Substitutions in a minibinder against an SGNH hydrolase-type esterase

The target was an SGNH hydrolase-type esterase domain-containing protein from Desulfovibrionaceae.

Target sequence: MIICFIGDSLVNGVSDPDARGWVGRLLADIRGGQESIEAAYNLGIRRNSSADILVRWEDEVQRRLLGDAPMRLVFSFGAADMAPAPDRESRLTMEESIANARAILTRANELYPVIMVGPPPMADPSFTRRLTTLDKRYAGLCAEFGIPYLHIIEDLRNSEIYFEELVSGDGVHPGAAGYAHIFRLVNAWPAWRGWLEAPIQGS

Starting binder sequence: SDEEKLMDVLERYLPKLDERIEEARENGDEENRKNLEYFRKYARYHKRKLEEGDLKGDPAELIEKLRAIYPDNVGPE

Predicted complex (target, then binder):
Amino acid sequence: MIICFIGDSLVNGVSDPDARGWVGRLLADIRGGQESIEAAYNLGIRRNSSADILVRWEDEVQRRLLGDAPMRLVFSFGAADMAPAPDRESRLTMEESIANARAILTRANELYPVIMVGPPPMADPSFTRRLTTLDKRYAGLCAEFGIPYLHIIEDLRNSEIYFEELVSGDGVHPGAAGYAHIFRLVNAWPAWRGWLEAPIQGS
Amino acid sequence: SDEEKLMDVLERYLPKLDERIEEARENGDEENRKNLEYFRKYARYHKRKLEEGDLKGDPAELIEKLRAIYPDNVGPE
């Protein structure tokens, strides 16, 4: 199978001194035992909002198709949507973000198996509060379409190490321990594990 | 100085925040309790940095942020 990880700088792994993020740690953890994975692509882009992802995700996924190999998608976005902006509380309103996520997820789920990972917390409490609201809204949207959704924000905002990595940096991106924590949450997730333990042959 | 103003705001604000967290806990308002606890972590971090002489960022901006989150309880002046 082919896997695409689609999202923002947190999917890319920005500020990880190990240069892996949580995506690279996932892929390293399955090395040698997962011959069913023919390729995996990190399609995280810095500062990408749901609006940016909406316009690019389908074309980028289509360019990575390989013969009859099944394609599967992991989305993680929304942090950039809720980022503060000069004239607005956030770059996108909650409703703009939900509309974009609906358009992305409805179309993606028609074409491919989809799972979604929610946004992490930020150092700024108002930014994190907006993200906790968005997280609930994204989970509700995913449930509407039968898309597995992983909440990460609660575990991460209770982590002193995650918080310390945020405040030591730019308030948005963790370091090695924070990305490793996200990796552990995703790696233990039954929806992700089920993709790794699925039969090798196309189901 | 703006740092002295920030310390004064933090010292008055943190006890009020503790009271609000306890009220949220007693009322079973778990979402608000969690948001307030995270804000307390943020406030405690900046107080510690101010005490260590290692504050990053503008004290006046931090004061305004605290006021925006808790306007009713931050009228220091």

All structures and changes in binding described here were computed, not measured.

The first mutant combined Asn35→Ile, Tyr45→Ile and Lys65→Ile. On binder helix 2, Asn35 had packed against the target's Arg129 and hydrogen-bonded to its Arg157, while Tyr45 lay on target Phe163 and Val167. Lys65, on helix 3, had formed a salt bridge with target Asp124. The set was predicted to be very damaging and was dropped. No reliable binding pose emerged, but isoleucine's inability to replace either polar interaction may have contributed.

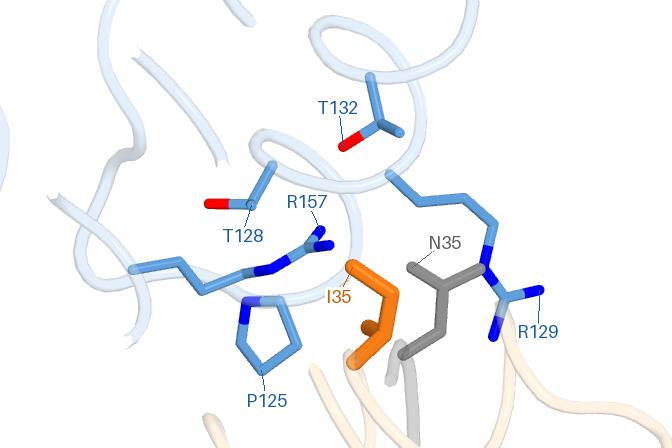
Asn35→Ile, with the old side chain gray, the new one orange, and target residues including Arg129 and Arg157 blue. The close-ups each come from a single predicted structure, whose polar contacts are dashed; some don't hold up in repeat predictions, and the text doesn't count them.

Lys65→His alone changed the binder's partner for target Asp124. It was predicted to be harmless, without benefit, so the starting design remained the running best. Histidine hydrogen-bonded to the same aspartate, suggesting that a salt bridge was not essential there.

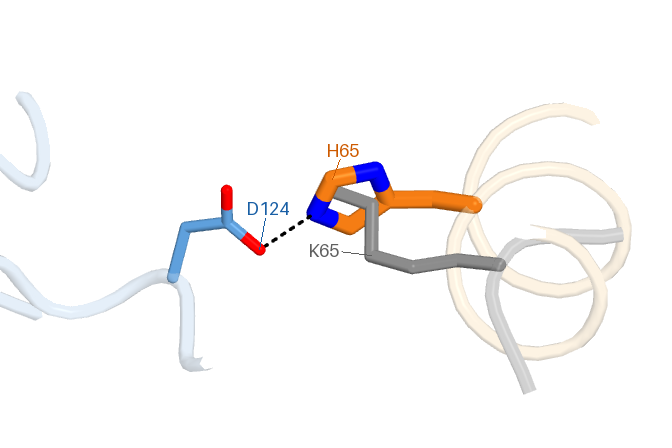
Lys65→His beside target Asp124.

Next came Tyr38→Asp, Lys41→Arg and Tyr45→Phe on helix 2. Tyr38 had hydrogen-bonded to the target's Met122 backbone and nestled among Met122, Pro125, Thr128, Arg157 and Phe163. Lys41 had engaged the target's Arg157 backbone, Glu160 and Phe163, and Tyr45 its Phe163 and Val167. The mutant came out about level in the prediction and was not kept. Arg41 and Phe45 retained their predecessors' partners, while Asp38 traded the ring's contacts for a salt bridge with target Arg157, which may have offset the loss.

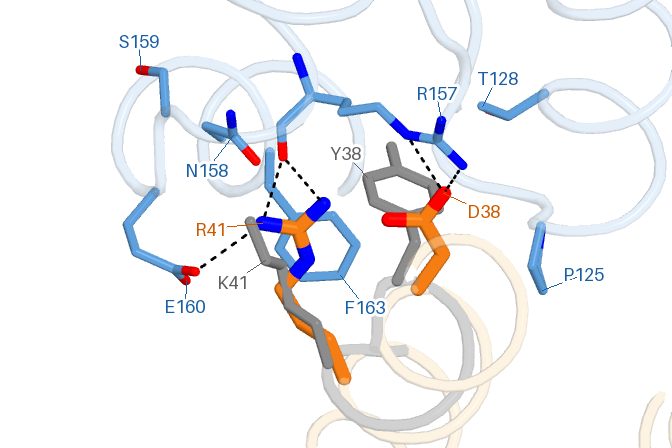
Tyr38→Asp and Lys41→Arg with target Pro125, Arg157, Glu160 and Phe163.

Glu31→Asp on helix 2 was tried with Ile69→Ala and Asn73→Leu on helix 3. Glu31 had packed and paired with target Lys136, Ile69 had grazed target Ser126, and Asn73 had no lasting partner. These substitutions were predicted to be helpful and gave the new running best. Asp31 kept the salt bridge, Ala69 brushed target Ser126 and Arg129, and Leu73 found no steady contact. Binder Phe39 now reached target Ser126 and binder Tyr70 hydrogen-bonded to target Arg129, though binder Lys41 lost its packing against target Glu160. A smaller residue 69 may have let its neighbours settle closer, but no substitution was isolated.

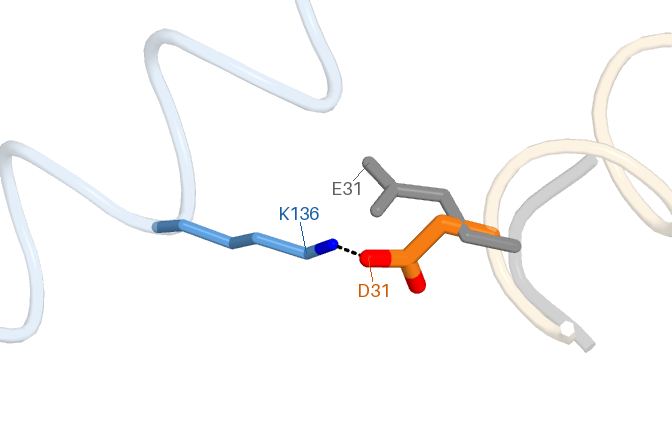
Glu31→Asp beside target Lys136.

The following mutant carried Lys34→Gly, Lys41→Tyr and Tyr42→Phe on helix 2. Lys34 had skimmed target Glu154 and Arg157, Lys41 had bonded to target Glu160 and the Arg157 backbone, and Tyr42 had covered target Ala123, Pro125 and Phe163. It came out behind in the prediction and was discarded. Phe42 preserved the packing, but Tyr41 lay against target Glu160 and Phe163 without either polar bond, and binder Lys65 lost its salt bridge. Those losses could have been responsible, as could glycine's tendency to loosen a helix.

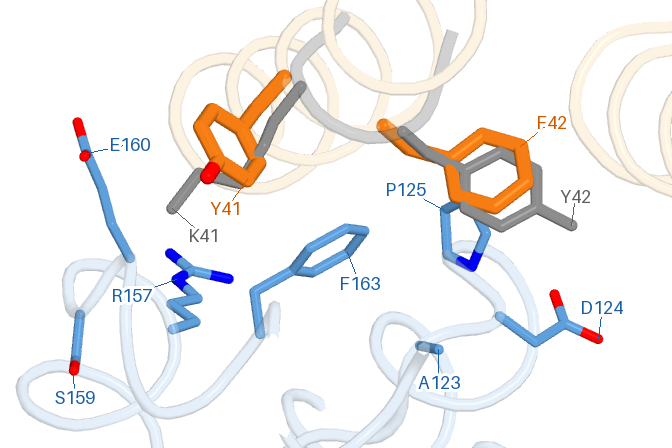
Tyr42→Phe and Lys41→Tyr with target Ala123, Pro125, Glu160 and Phe163.

Asp31→Tyr, Asn35→Glu and Lys41→Glu replaced the binder's polar links to target Lys136, Arg157 and Glu160. They were expected to hurt badly, leaving the running best unchanged. The binder could not be placed with confidence, so any explanation is tentative, but Glu41 would have faced the like charge of target Glu160.

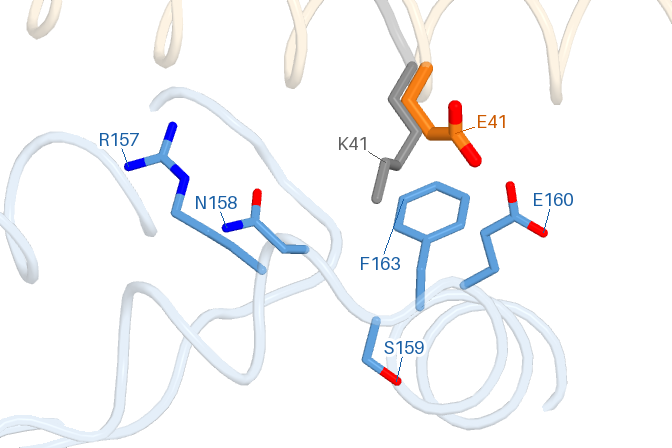
Lys41→Glu near target Arg157, Glu160 and Phe163.

Another mutant joined Asp31→Val, Asn35→Asp and Tyr38→Ile, whose original side chains had bonded to the target's Lys136, Arg157 and Met122 backbone, respectively. In the prediction it fell far behind, and it was rejected. All those bonds disappeared, although Asp35 still rested on target Arg129 and Ile38 on target Pro125, Thr128, Arg129 and Arg157. Binder Tyr42 also left target Ala123. Packing alone apparently could not make up for the missing polar interactions.

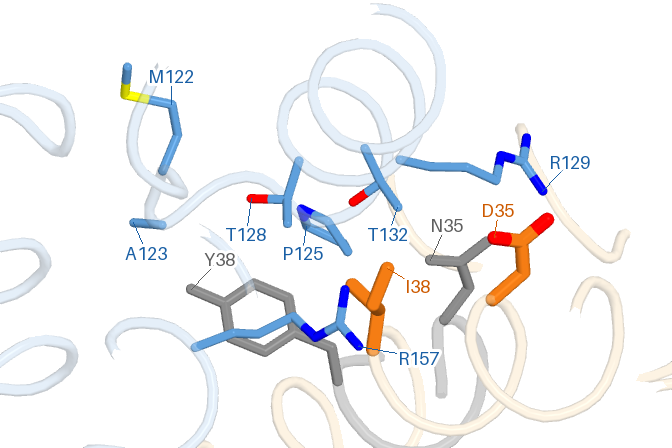
Tyr38→Ile and Asn35→Asp with target Met122, Pro125, Arg129 and Arg157.

Lys34→Met, Asn35→Phe and Ala43→Leu made helix 2 more hydrophobic. Lys34 had made only glancing contact, Asn35 had linked target Arg129 and Arg157, and Ala43 had no regular partner. The combination was predicted to be harmful and was set aside. Phe35 lay on target Pro125 and Arg129 but lost the hydrogen bond to Arg157, which instead bonded to the backbone of binder Met34. Target Arg129 exchanged its bond to binder Tyr70 for ones to Asp31 and Asn32. This rearranged network seemed a poorer fit.

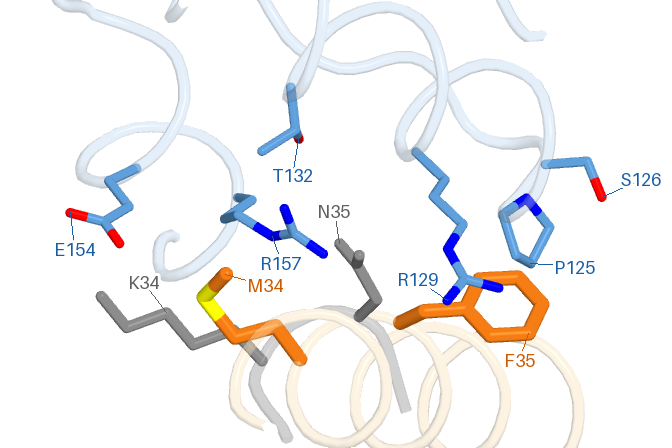
Asn35→Phe and Lys34→Met with target Pro125, Arg129, Glu154 and Arg157.

Lys5→Arg on helix 1 and Glu64→Ala on helix 3 altered binder residues without steady target contacts. The pair was predicted to be tolerated, with no gain, and was not retained. Neither new residue engaged the target, which probably explained the indifference.

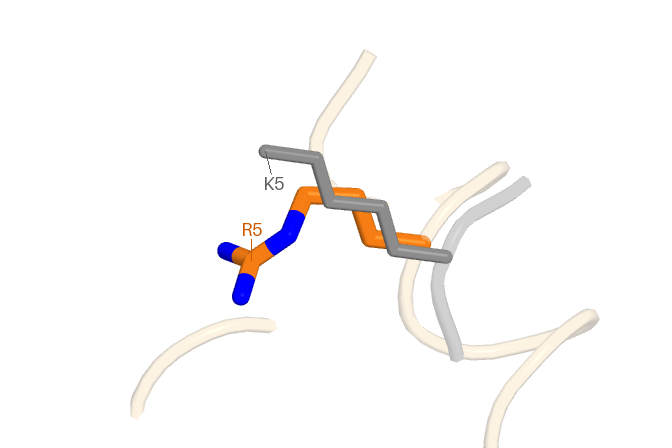
Lys5→Arg, with no target residue close enough to show.

Asn35→Gln and Lys65→Arg lengthened the binder side chains that had bonded to target Arg157 and Asp124, respectively. This was expected to hurt, and the running best stood. Gln35 kept asparagine's contacts and added a hydrogen bond to the target's Pro125 backbone, whereas Arg65 scarcely met target Asp124. Unlike the earlier histidine, arginine supplied no replacement bond, which may have mattered, though glutamine's extra flexibility could also have carried a cost.

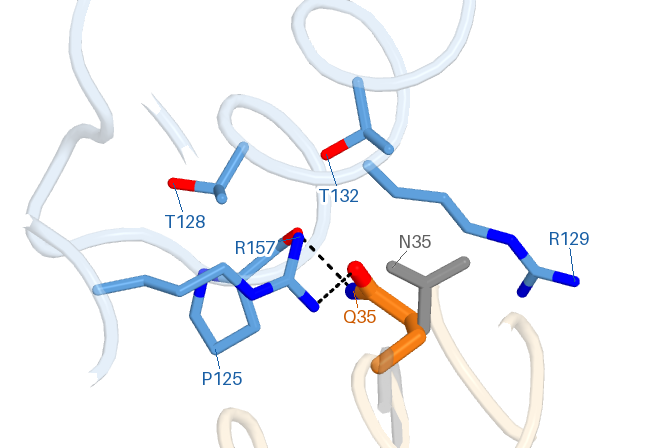
Asn35→Gln with target Pro125, Arg129 and Arg157.

Ala69→Gly removed a methyl group where helix 3 lightly touched target Ser126 and Arg129. Predicted to be advantageous, it was carried into the running best. Glycine made the same faint contacts, so these did not explain the gain. Extra room or backbone freedom was a possible reason.

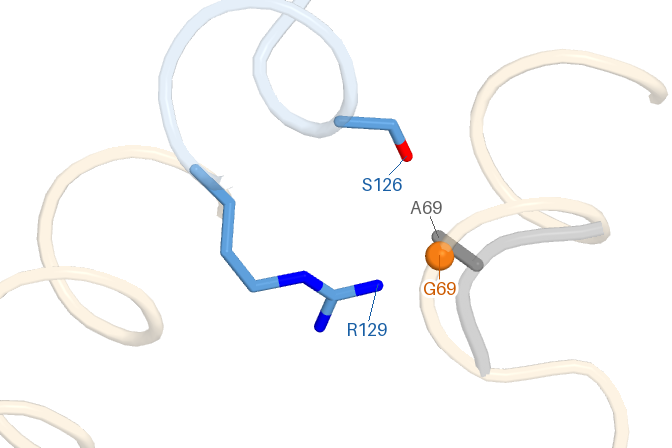
Ala69→Gly beside target Ser126 and Arg129.

Asp18→Asn neutralized a helix 1 residue with no persistent target contact. It was expected neither to help nor to hurt and was left out. Asn18 also stayed off the interface, where that charge apparently mattered little.

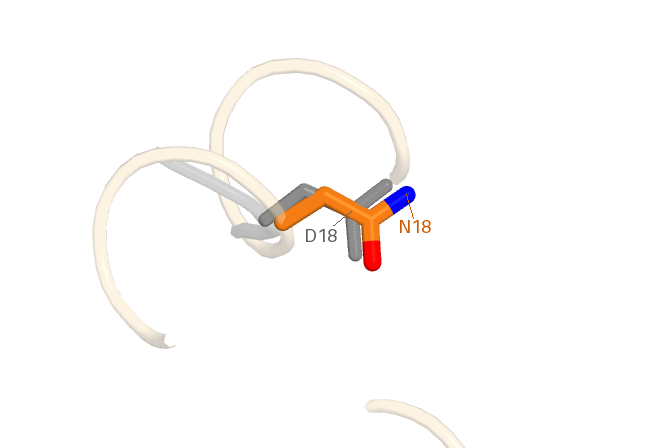
Asp18→Asn, with no target residue within drawing range.

Leu14→Ile on helix 1 accompanied Pro71→Arg on helix 3, and neither original residue had consistently touched the target. The mutant came out ahead in the prediction and became the running best. The new side chains made no steady contact either, but binder Tyr38 regained packing on target Met122, and binder Asp72 gained a hydrogen bond to target Ser126 while approaching the like charge of target Glu89. Binder Phe39 lost contact with target Ser126 and Arg129, and binder Tyr70 lost its bond to that arginine. The benefit was presumably indirect, through altered internal packing, a reshaped end of helix 3, or both.

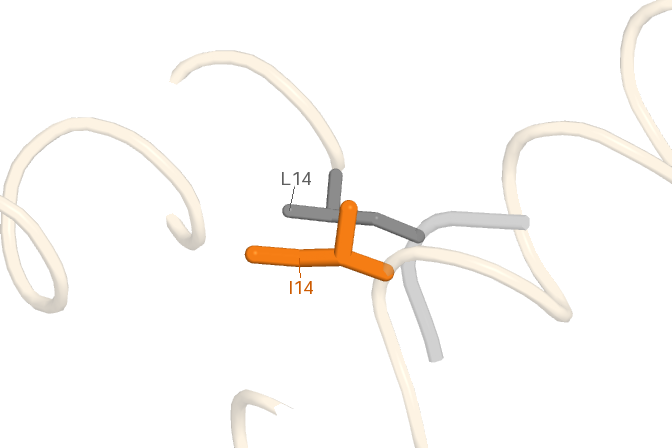
Leu14→Ile, with no target residue near enough to appear.

Phe39→Ile, Lys41→Arg and Asp72→Asn were then combined. Phe39, on helix 2, had rested on target Pro125, and Lys41 had held target Glu160 and the Arg157 backbone. Asp72, on helix 3, had a hydrogen bond to target Ser126 and a salt bridge with target Arg129. The set was predicted to be severely harmful and was not adopted. Ile39 kept its contact, Arg41 moved its backbone bond to target Asn158, and Asn72 hydrogen-bonded to both former partners without the salt bridge. Despite new salt bridges elsewhere, binder Tyr38, Tyr42 and Leu73 lost packing on target Met122, Ala123 and Pro125, respectively. Since Arg41 had been tolerated in another combination, the missing ring at 39 or charge at 72 seemed the likelier cause.

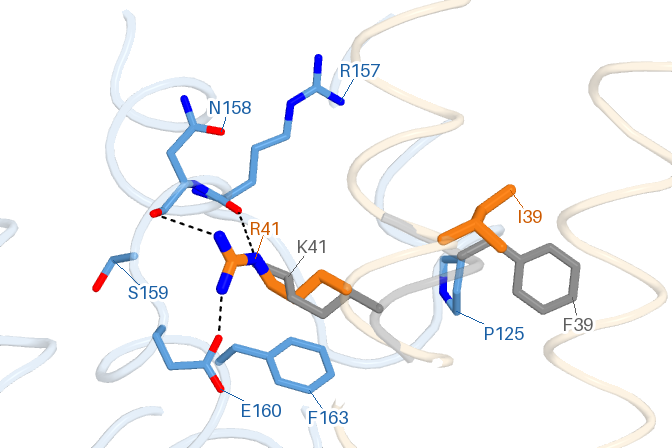
Lys41→Arg and Phe39→Ile with target Pro125, Arg157, Asn158 and Glu160.

Asn35→Ser, Tyr38→Met and Tyr42→Val changed the binder's hydrogen-bond partner for target Arg157 and the rings around target Pro125 and Phe163. The result was predicted to be highly damaging, so the running best was kept. No dependable complex was modelled, but the smaller side chains may have left the centre of the interface poorly filled.

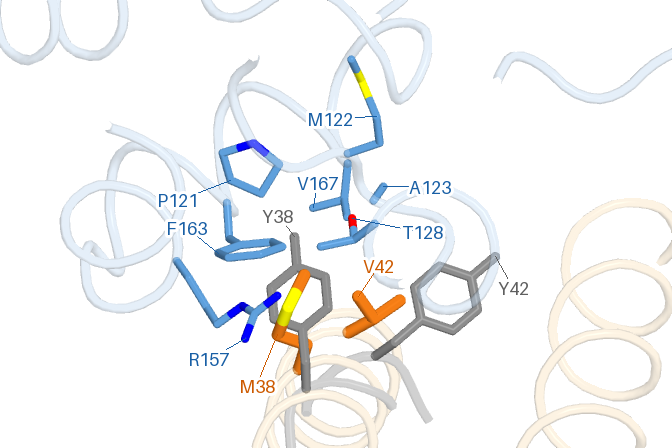
Tyr38→Met and Tyr42→Val with target Met122, Ala123, Arg157 and Phe163.

Lys5→Arg was also tried alone, at a helix 1 position lacking a stable target partner. It came out roughly even in the prediction and was not taken forward. Arginine kept the charge and gained no contact, so presumably little changed.

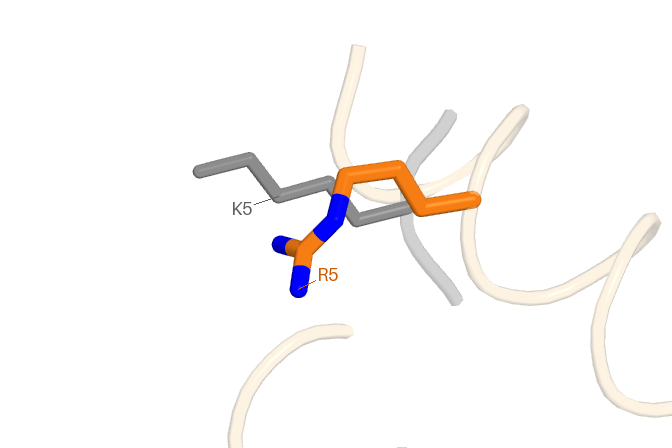
Lys5→Arg, with no target residue close enough to draw.

The best design overall carried Leu14→Ile, Glu31→Asp, Ile69→Gly (by way of alanine), Pro71→Arg and Asn73→Leu. It came out far ahead of the start in the prediction, with a confidently modelled interface.

Final binder sequence: SDEEKLMDVLERYIPKLDERIEEARENGDEDNRKNLEYFRKYARYHKRKLEEGDLKGDPAELIEKLRAGYRDLVGPE

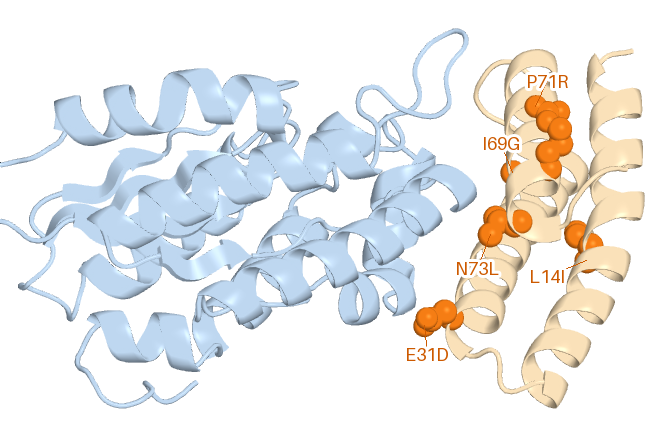
The final complex, with the target pale blue, the binder pale orange and side chains that differ from the start as orange spheres.

Against this target, the predictions favored an aromatic face on binder helix 2, with Tyr38, Phe39, Tyr42 and Tyr45 covering the target's Met122, Ala123, Pro125, Phe163 and Val167. Phenylalanine at 45 and aspartate at 38 were tolerated in one combination. Around that face, they favored matched polar partners: an acid at binder position 31 for target Lys136, asparagine at 35 for target Arg129 and Arg157, and a positive side chain at 41 for target Glu160. On helix 3 they preferred glycine at 69, the only gain traced to a single substitution, and the best model had Asp72 bonded to target Ser126 and Arg129, with binder Leu73 against target Pro125 and Arg129.

The predictions disfavored removing these polar bonds without compensation or replacing the central rings with aliphatic side chains. Every mutant that changed binder Asn35 came out behind, although each carried other substitutions too, so these warnings rest on combinations rather than on isolated effects.